Design review of a minibinder against an EfeO-type cupredoxin-like protein

The binder covered a patch of beta strands and neighbouring loops on the EfeO-type cupredoxin-like domain-containing protein from Chthonomonadales bacterium. This surface mixed aliphatic and aromatic side chains with charged ones, and the 92-residue starting design lay against it with helices 4 and 5. Structures and binding effects alike were evaluated by computation, not measured.

Target sequence: MARDSVTVTALAASGGVAEPAGTTIAPANGATIPAGGSTRRLIIRVTNTHGADHAVVVKAGANPPAFRQGLGDLSITVPATSGVRYLTLESARFVQADGAIWLDFETGMTGKVMAFQLPDGV

Starting binder sequence: SSEEYEEALKILKAIVDEGPTEENKNRLREFLKKEGSAQYLVKAFRKIAEERGKEGKYKAYVEIFEVVIKTPGISHEVIDQFLEILIQAQNN

Each variant was made from, and compared with, the best design up to that point, called the parent. All replacements were in the binder.

1. Y58F+D80E was predicted to be strongly unfavorable for binding. In the parent, Tyr58 on helix 4 lay against target Leu11, Ala12 and Ala13 and hydrogen-bonded to the Leu11 backbone. Asp80 on helix 5 made a salt bridge to target Arg45 and a hydrogen bond to target Tyr86. The variant could not be placed reliably. Losing the hydroxyl, lengthening the acidic side chain, or both may have disturbed these polar contacts.

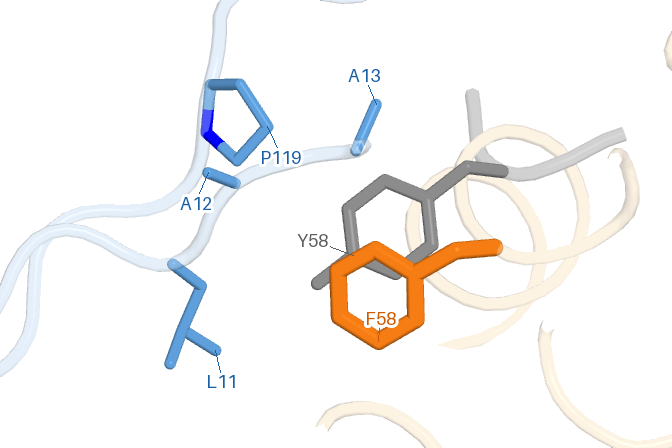
Y58F is shown with the old side chain in gray, the new one in orange, and target Leu11, Ala12, Ala13 and Pro119 in blue. Here and below, any dashes link polar atoms that lie close in one sampled model; the text follows the consensus of the predictions, so the two can differ.

2. Modelled binding after I79K was far worse than that of the parent. Ile79 on helix 5 had rested against Tyr86 on a target strand, and no dependable complex emerged with lysine. A flexible, charged side chain probably made a poor substitute for a compact hydrophobic one against this ring.

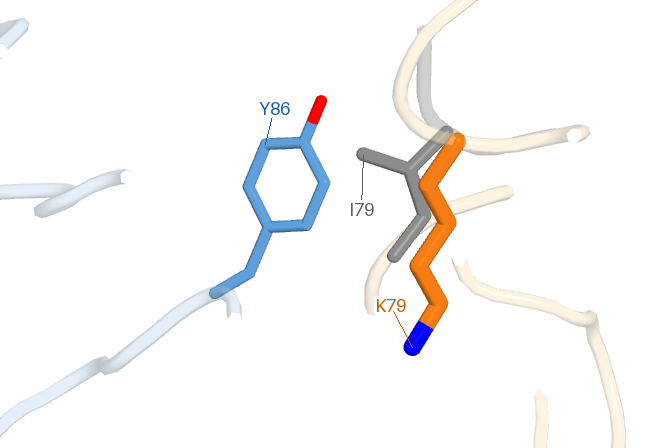
I79K is shown beside target Tyr86.

3. Predicted affinity following K54Y+Q90N fell sharply relative to the parent. Lys54, in a binder loop, had no lasting contact with the target. Gln90 on helix 5 had touched target Leu11, Ala12 and Val17 and hydrogen-bonded to the Ala12 backbone. The shorter asparagine may have failed to reach this loop, but the variant's position was uncertain and neither replacement was tested alone.

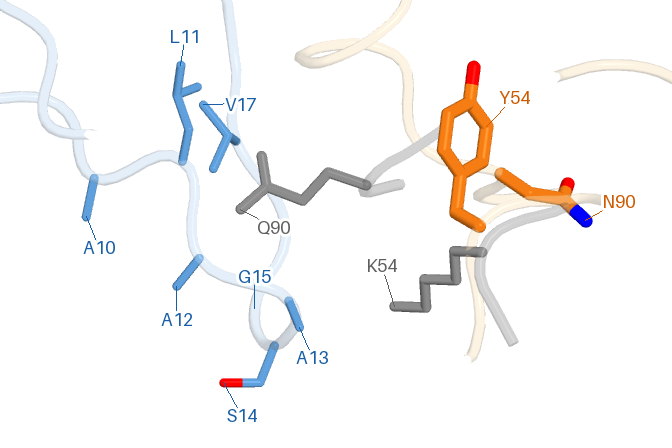
K54Y+Q90N is overlaid on the parent's pose near target Leu11, Ala12 and Val17.

4. Modelling K70Y suggested much poorer binding to the target. Lys70 on helix 4 had formed a salt bridge with target Glu90, which a neutral tyrosine could not reproduce. The lost charge and the bulk of the ring were both plausible causes, with no trustworthy structure to separate them.

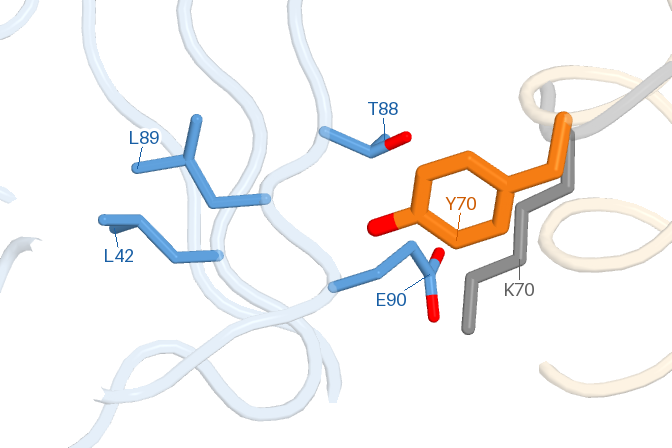
K70Y is overlaid on the parent's pose near target Leu42, Thr88, Leu89 and Glu90.

5. The bottom line on I69V+N92Q was improved predicted binding. Ile69 on helix 4 had contacted target Ile43 and Thr88. The smaller valine kept both and added target Tyr86, while binder Lys70 gained contact with Thr88. Residue 92, at the binder's end, made no persistent contact before or after. A closer fit of helix 4 was a reasonable explanation, though the two effects were not separated. Both replacements were carried forward.

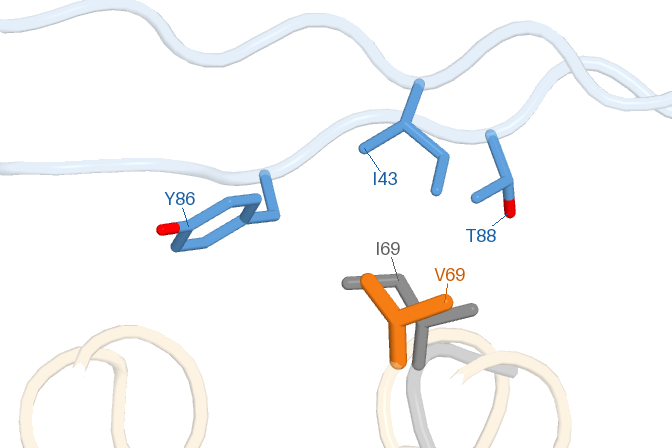
I69V is shown with target Ile43, Tyr86 and Thr88.

6. V62A amounted to a predicted improvement. Val62 on helix 4 had touched target Leu118 and Pro119, and alanine kept only Pro119. Binder Lys59, Leu86 and Asn91 gained packing against target Pro119, Leu11 and Val17, respectively, while binder Tyr58 left target Ala13 and binder Val69 left target Thr88. The smaller side chain may have let both helices settle more comfortably. This variant became the parent.

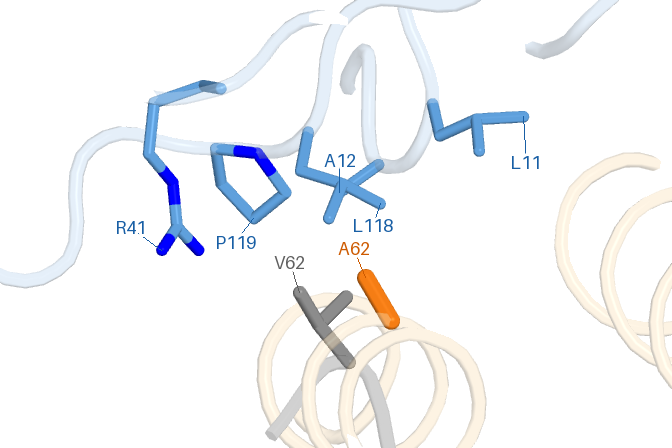
V62A is shown with target Leu11, Ala12, Arg41, Leu118 and Pro119.

7. The computed effect of E63L+L83K was highly unfavorable for binding. Glu63 on helix 4 had paired with target Arg41, and Leu83 on helix 5 had nestled against target Leu11 and Phe116. The variant, which had no well-defined binding position, removed an acidic partner and brought a charge to a hydrophobic site. The cost of burying lysine was a plausible cause, but it was not isolated.

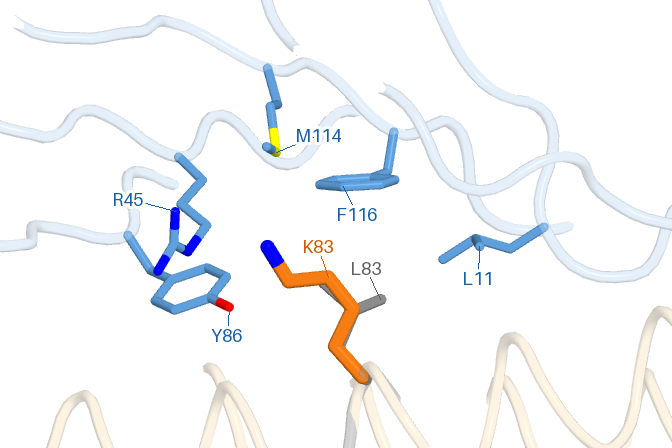
L83K is overlaid on the parent's pose among target Leu11, Arg45, Tyr86, Met114 and Phe116.

8. Binding after K59R+D80E was expected to be far weaker than the parent's. Lys59 on helix 4 had leaned on target Pro119, whereas arginine only grazed target Gly121. Glu80 preserved the salt bridge to target Arg45 and the hydrogen bond to target Tyr86, but binder Val69 lost contact with that tyrosine. The longer acid may have nudged the binder outward, although such modest changes did not fully explain so large a drop.

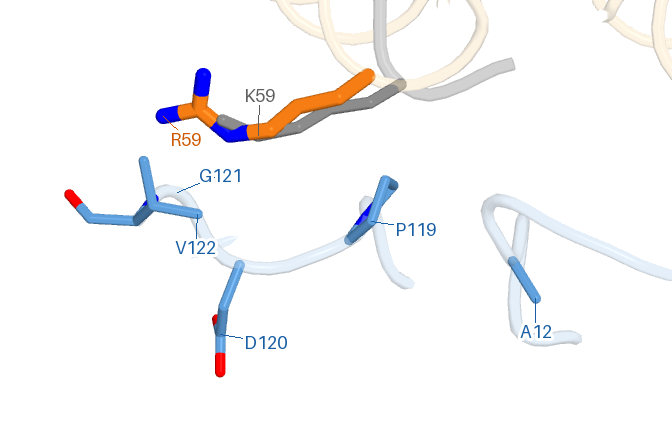
K59R is shown with target Ala12, Pro119, Asp120, Gly121 and Val122.

9. With the parent as reference, computed affinity following Y58F+L86W decreased greatly. Phe58 only brushed target Ala12, against which the tyrosine had packed. On helix 5, Trp86 kept leucine's contact with target Leu11 and also reached Leu118 and Pro119. Meanwhile binder Lys59 moved from target Pro119 to Gly121, and binder Val69 lost target Tyr86. The large indole may have crowded the interface, and the missing hydroxyl may also have mattered.

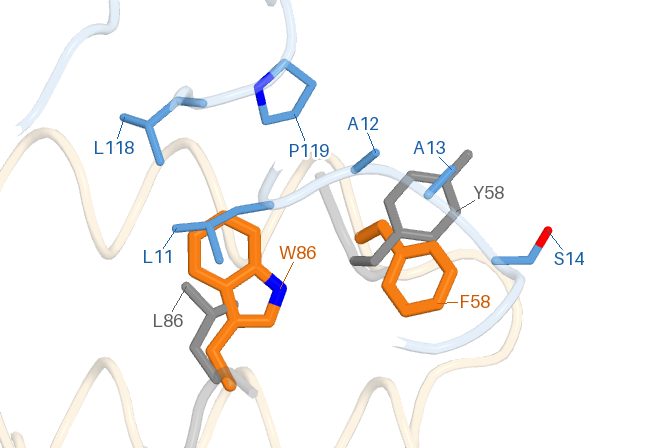
Y58F+L86W is shown with target Leu11, Ala12, Leu118 and Pro119.

10. Evaluation of K70R+D80E pointed to much poorer predicted binding. In this parent, Lys70 lay against target Thr88, and Asp80 engaged target Arg45 and Tyr86. Both replacements conserved charge, yet no convincing complex resulted. Side-chain length or shape therefore appeared to matter at one or both positions.

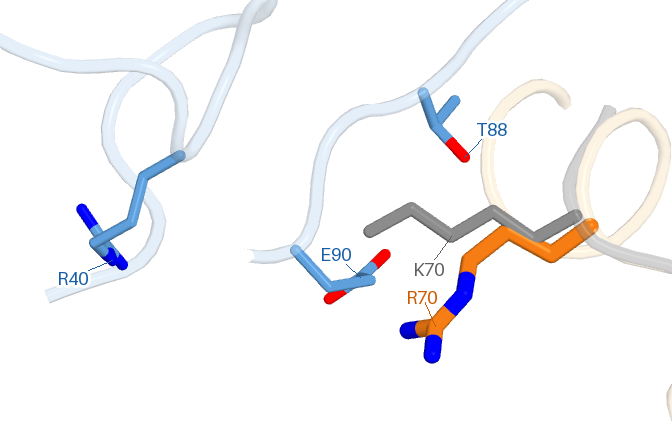
K70R is overlaid on the parent's pose near target Arg40, Thr88 and Glu90.

11. The net result of L83I+N91L was poorer modelled binding. Binder residue 83 exchanged target Leu11 and Phe116 for Ile43 and Tyr86. Further along helix 5, Asn91 had touched target Val17 and hydrogen-bonded to its backbone, while leucine, whose side chain cannot make such a bond, met target Glu19. Helix 4 contacts shifted too, with Val69 losing target Tyr86. Either isoleucine's branching near the backbone or the nonpolar residue at 91 could have altered the fit.

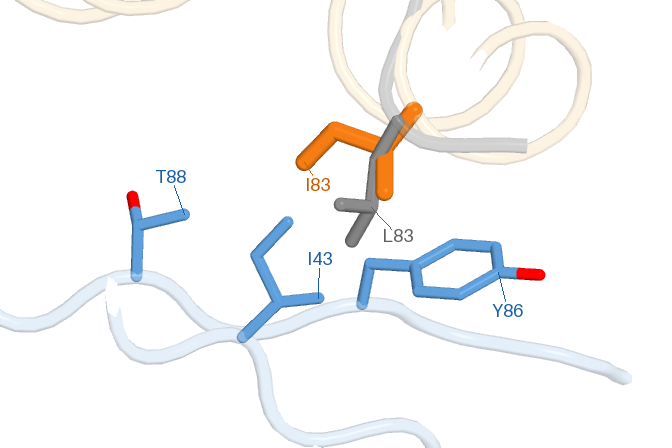
L83I is shown near target Ile43, Tyr86 and Thr88, with the parent overlaid on the variant's pose.

12. E63N was, in sum, a neutral change in predicted binding. Glu63 had formed a salt bridge with target Arg41, and asparagine found no regular partner. Binder Asn91 gained target Gly16, while binder Lys59 lost target Pro119. The salt bridge seemed dispensable, perhaps because binder Glu66 also paired with Arg41. The parent was retained.

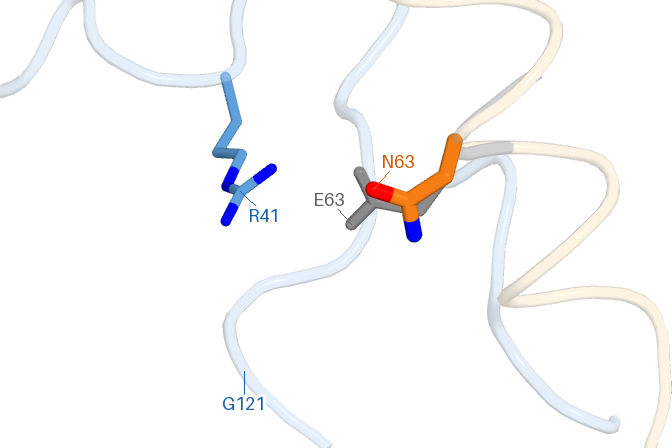
E63N is shown with target Arg41 and Gly121.

13. Y58F+K70W had a strongly unfavorable predicted effect on binding. Tyr58 had contacted target Ala12, and Lys70 target Thr88, but the variant's placement was too uncertain to assign new contacts. The result echoed earlier variants carrying Phe58 or a larger residue at 70, so either replacement could have contributed.

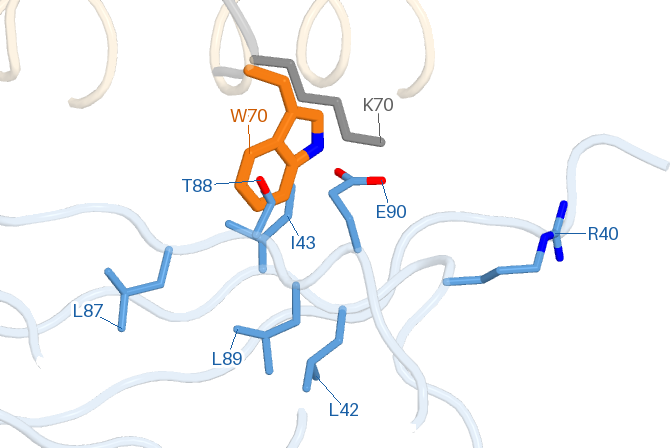
K70W is overlaid on the parent's pose near target Arg40, Ile43, Thr88 and Glu90.

14. Computed binding after K59R+Q90M was on par with that of the parent. Arg59 traded target Pro119 for packing and a backbone hydrogen bond at Val122, but it came close to the like-charged target Arg41, as did binder Lys25. Met90 kept glutamine's contacts with target Leu11 and Val17 and added Ala12. Binder Leu83 lost target Leu11, and binder Ala62 moved from target Pro119 to Leu118. Gains and penalties may have cancelled, and neither replacement was kept.

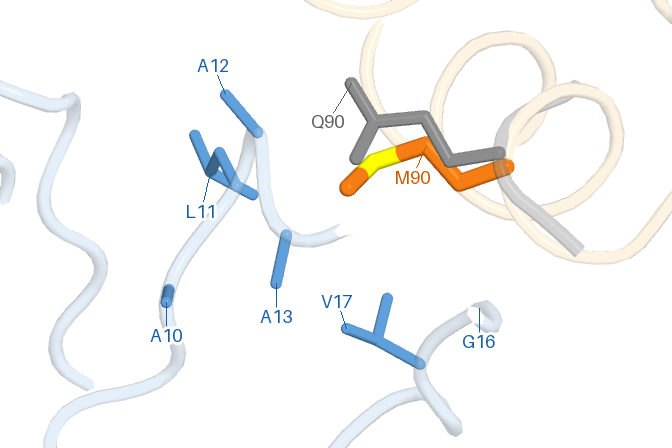
Q90M is shown with target Leu11, Ala12, Gly16 and Val17.

15. Predicted affinity following F65Y+V69T dropped far below the parent's. On helix 4, Phe65 had covered target Leu11 and Ile43, and Val69 had covered target Ile43 and Tyr86. Each replacement brought a hydroxyl to this largely nonpolar patch, and no reliable arrangement was found. Burying a polar group without a hydrogen-bond partner was a likely cost at either site.

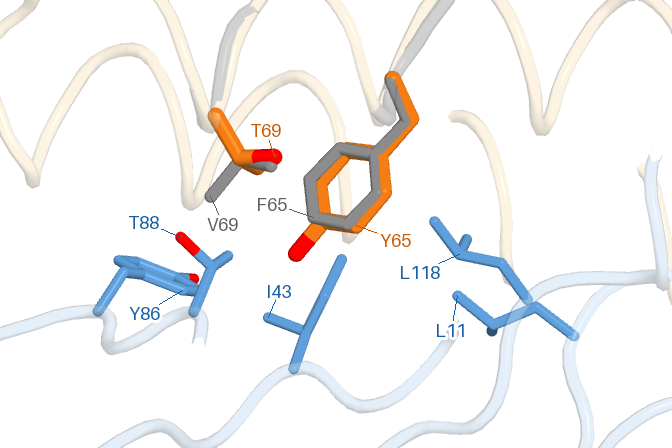
F65Y+V69T is overlaid on the parent's pose among target Leu11, Ile43, Tyr86, Thr88 and Leu118.

16. Modelling L83F+Q90Y suggested better binding to the target. Where Leu83 had touched target Leu11 and Phe116, phenylalanine spread across the strand residues Arg45, Tyr86, Met114 and Phe116. Tyr90 retained target Leu11 and Val17 and added a hydrogen bond to the Ala12 backbone. Among other shifts, binder Tyr58 gained target Gly16, binder Asn91 lost its hydrogen bond to target Val17, and binder Lys25 approached target Arg41. Broader aromatic packing and the new bond may have outweighed the costs, though neither replacement was tested alone. Both were kept.

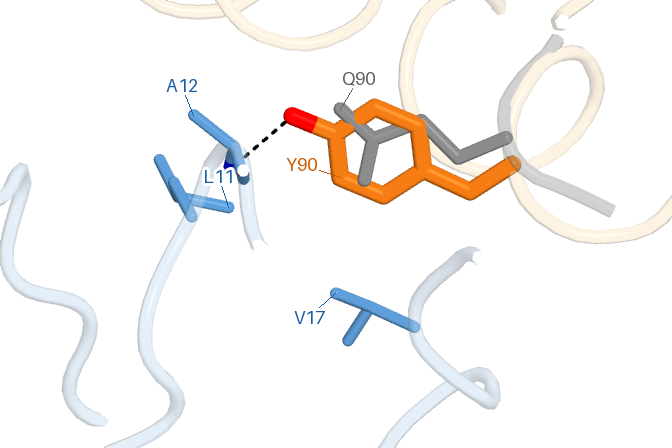
Q90Y is shown near target Leu11, Ala12 and Val17, with the parent overlaid on the variant's pose.

The best design overall was variant 16, which carried V62A+I69V+L83F+Q90Y+N92Q. It was predicted to bind far better than the starting design, and its interface was modelled with confidence.

Final binder sequence: SSEEYEEALKILKAIVDEGPTEENKNRLREFLKKEGSAQYLVKAFRKIAEERGKEGKYKAYAEIFEVVVKTPGISHEVIDQFFEILIQAYNQ

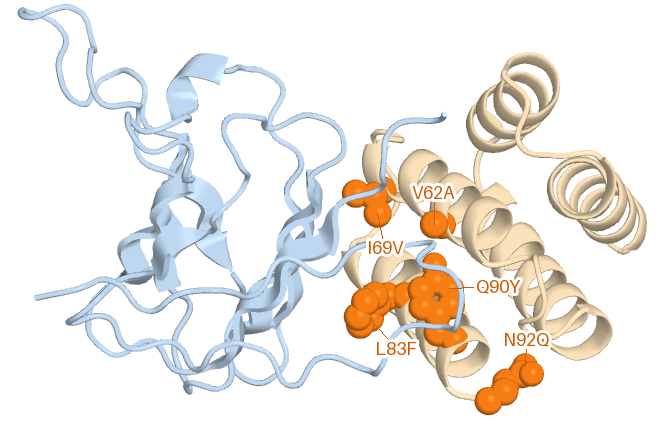
The whole final complex is shown with the target in pale blue, the binder in pale orange, and side chains that differ from the start as orange spheres.

The predictions favored a hydrophobic center over target Ile43 and Tyr86, supplied by binder Phe65, Val69 and Ile79. On helix 4 they favored smaller nonpolar side chains: alanine at 62, the only gain traced to a single replacement, and valine at 69, introduced with Gln92. On helix 5 they favored an aromatic pair, with Phe83 reaching target Met114 and Phe116 and Tyr90 lying along the target loop from Leu11 to Val17.

Around that center, the predictions favored keeping binder Asp80 against target Arg45 and Tyr86, along with binder Tyr58 and Lys70. Every variant that altered one of these fared far worse, though only position 70 was tested alone. Binder Glu63 appeared replaceable with Glu66 still present. The changes to avoid were lysine at 79 and tyrosine at 70 and, on the weaker evidence of paired replacements, lysine or isoleucine at 83, hydroxyls at 65 and 69, tryptophan at 86, a shortened side chain at 90 and leucine at 91.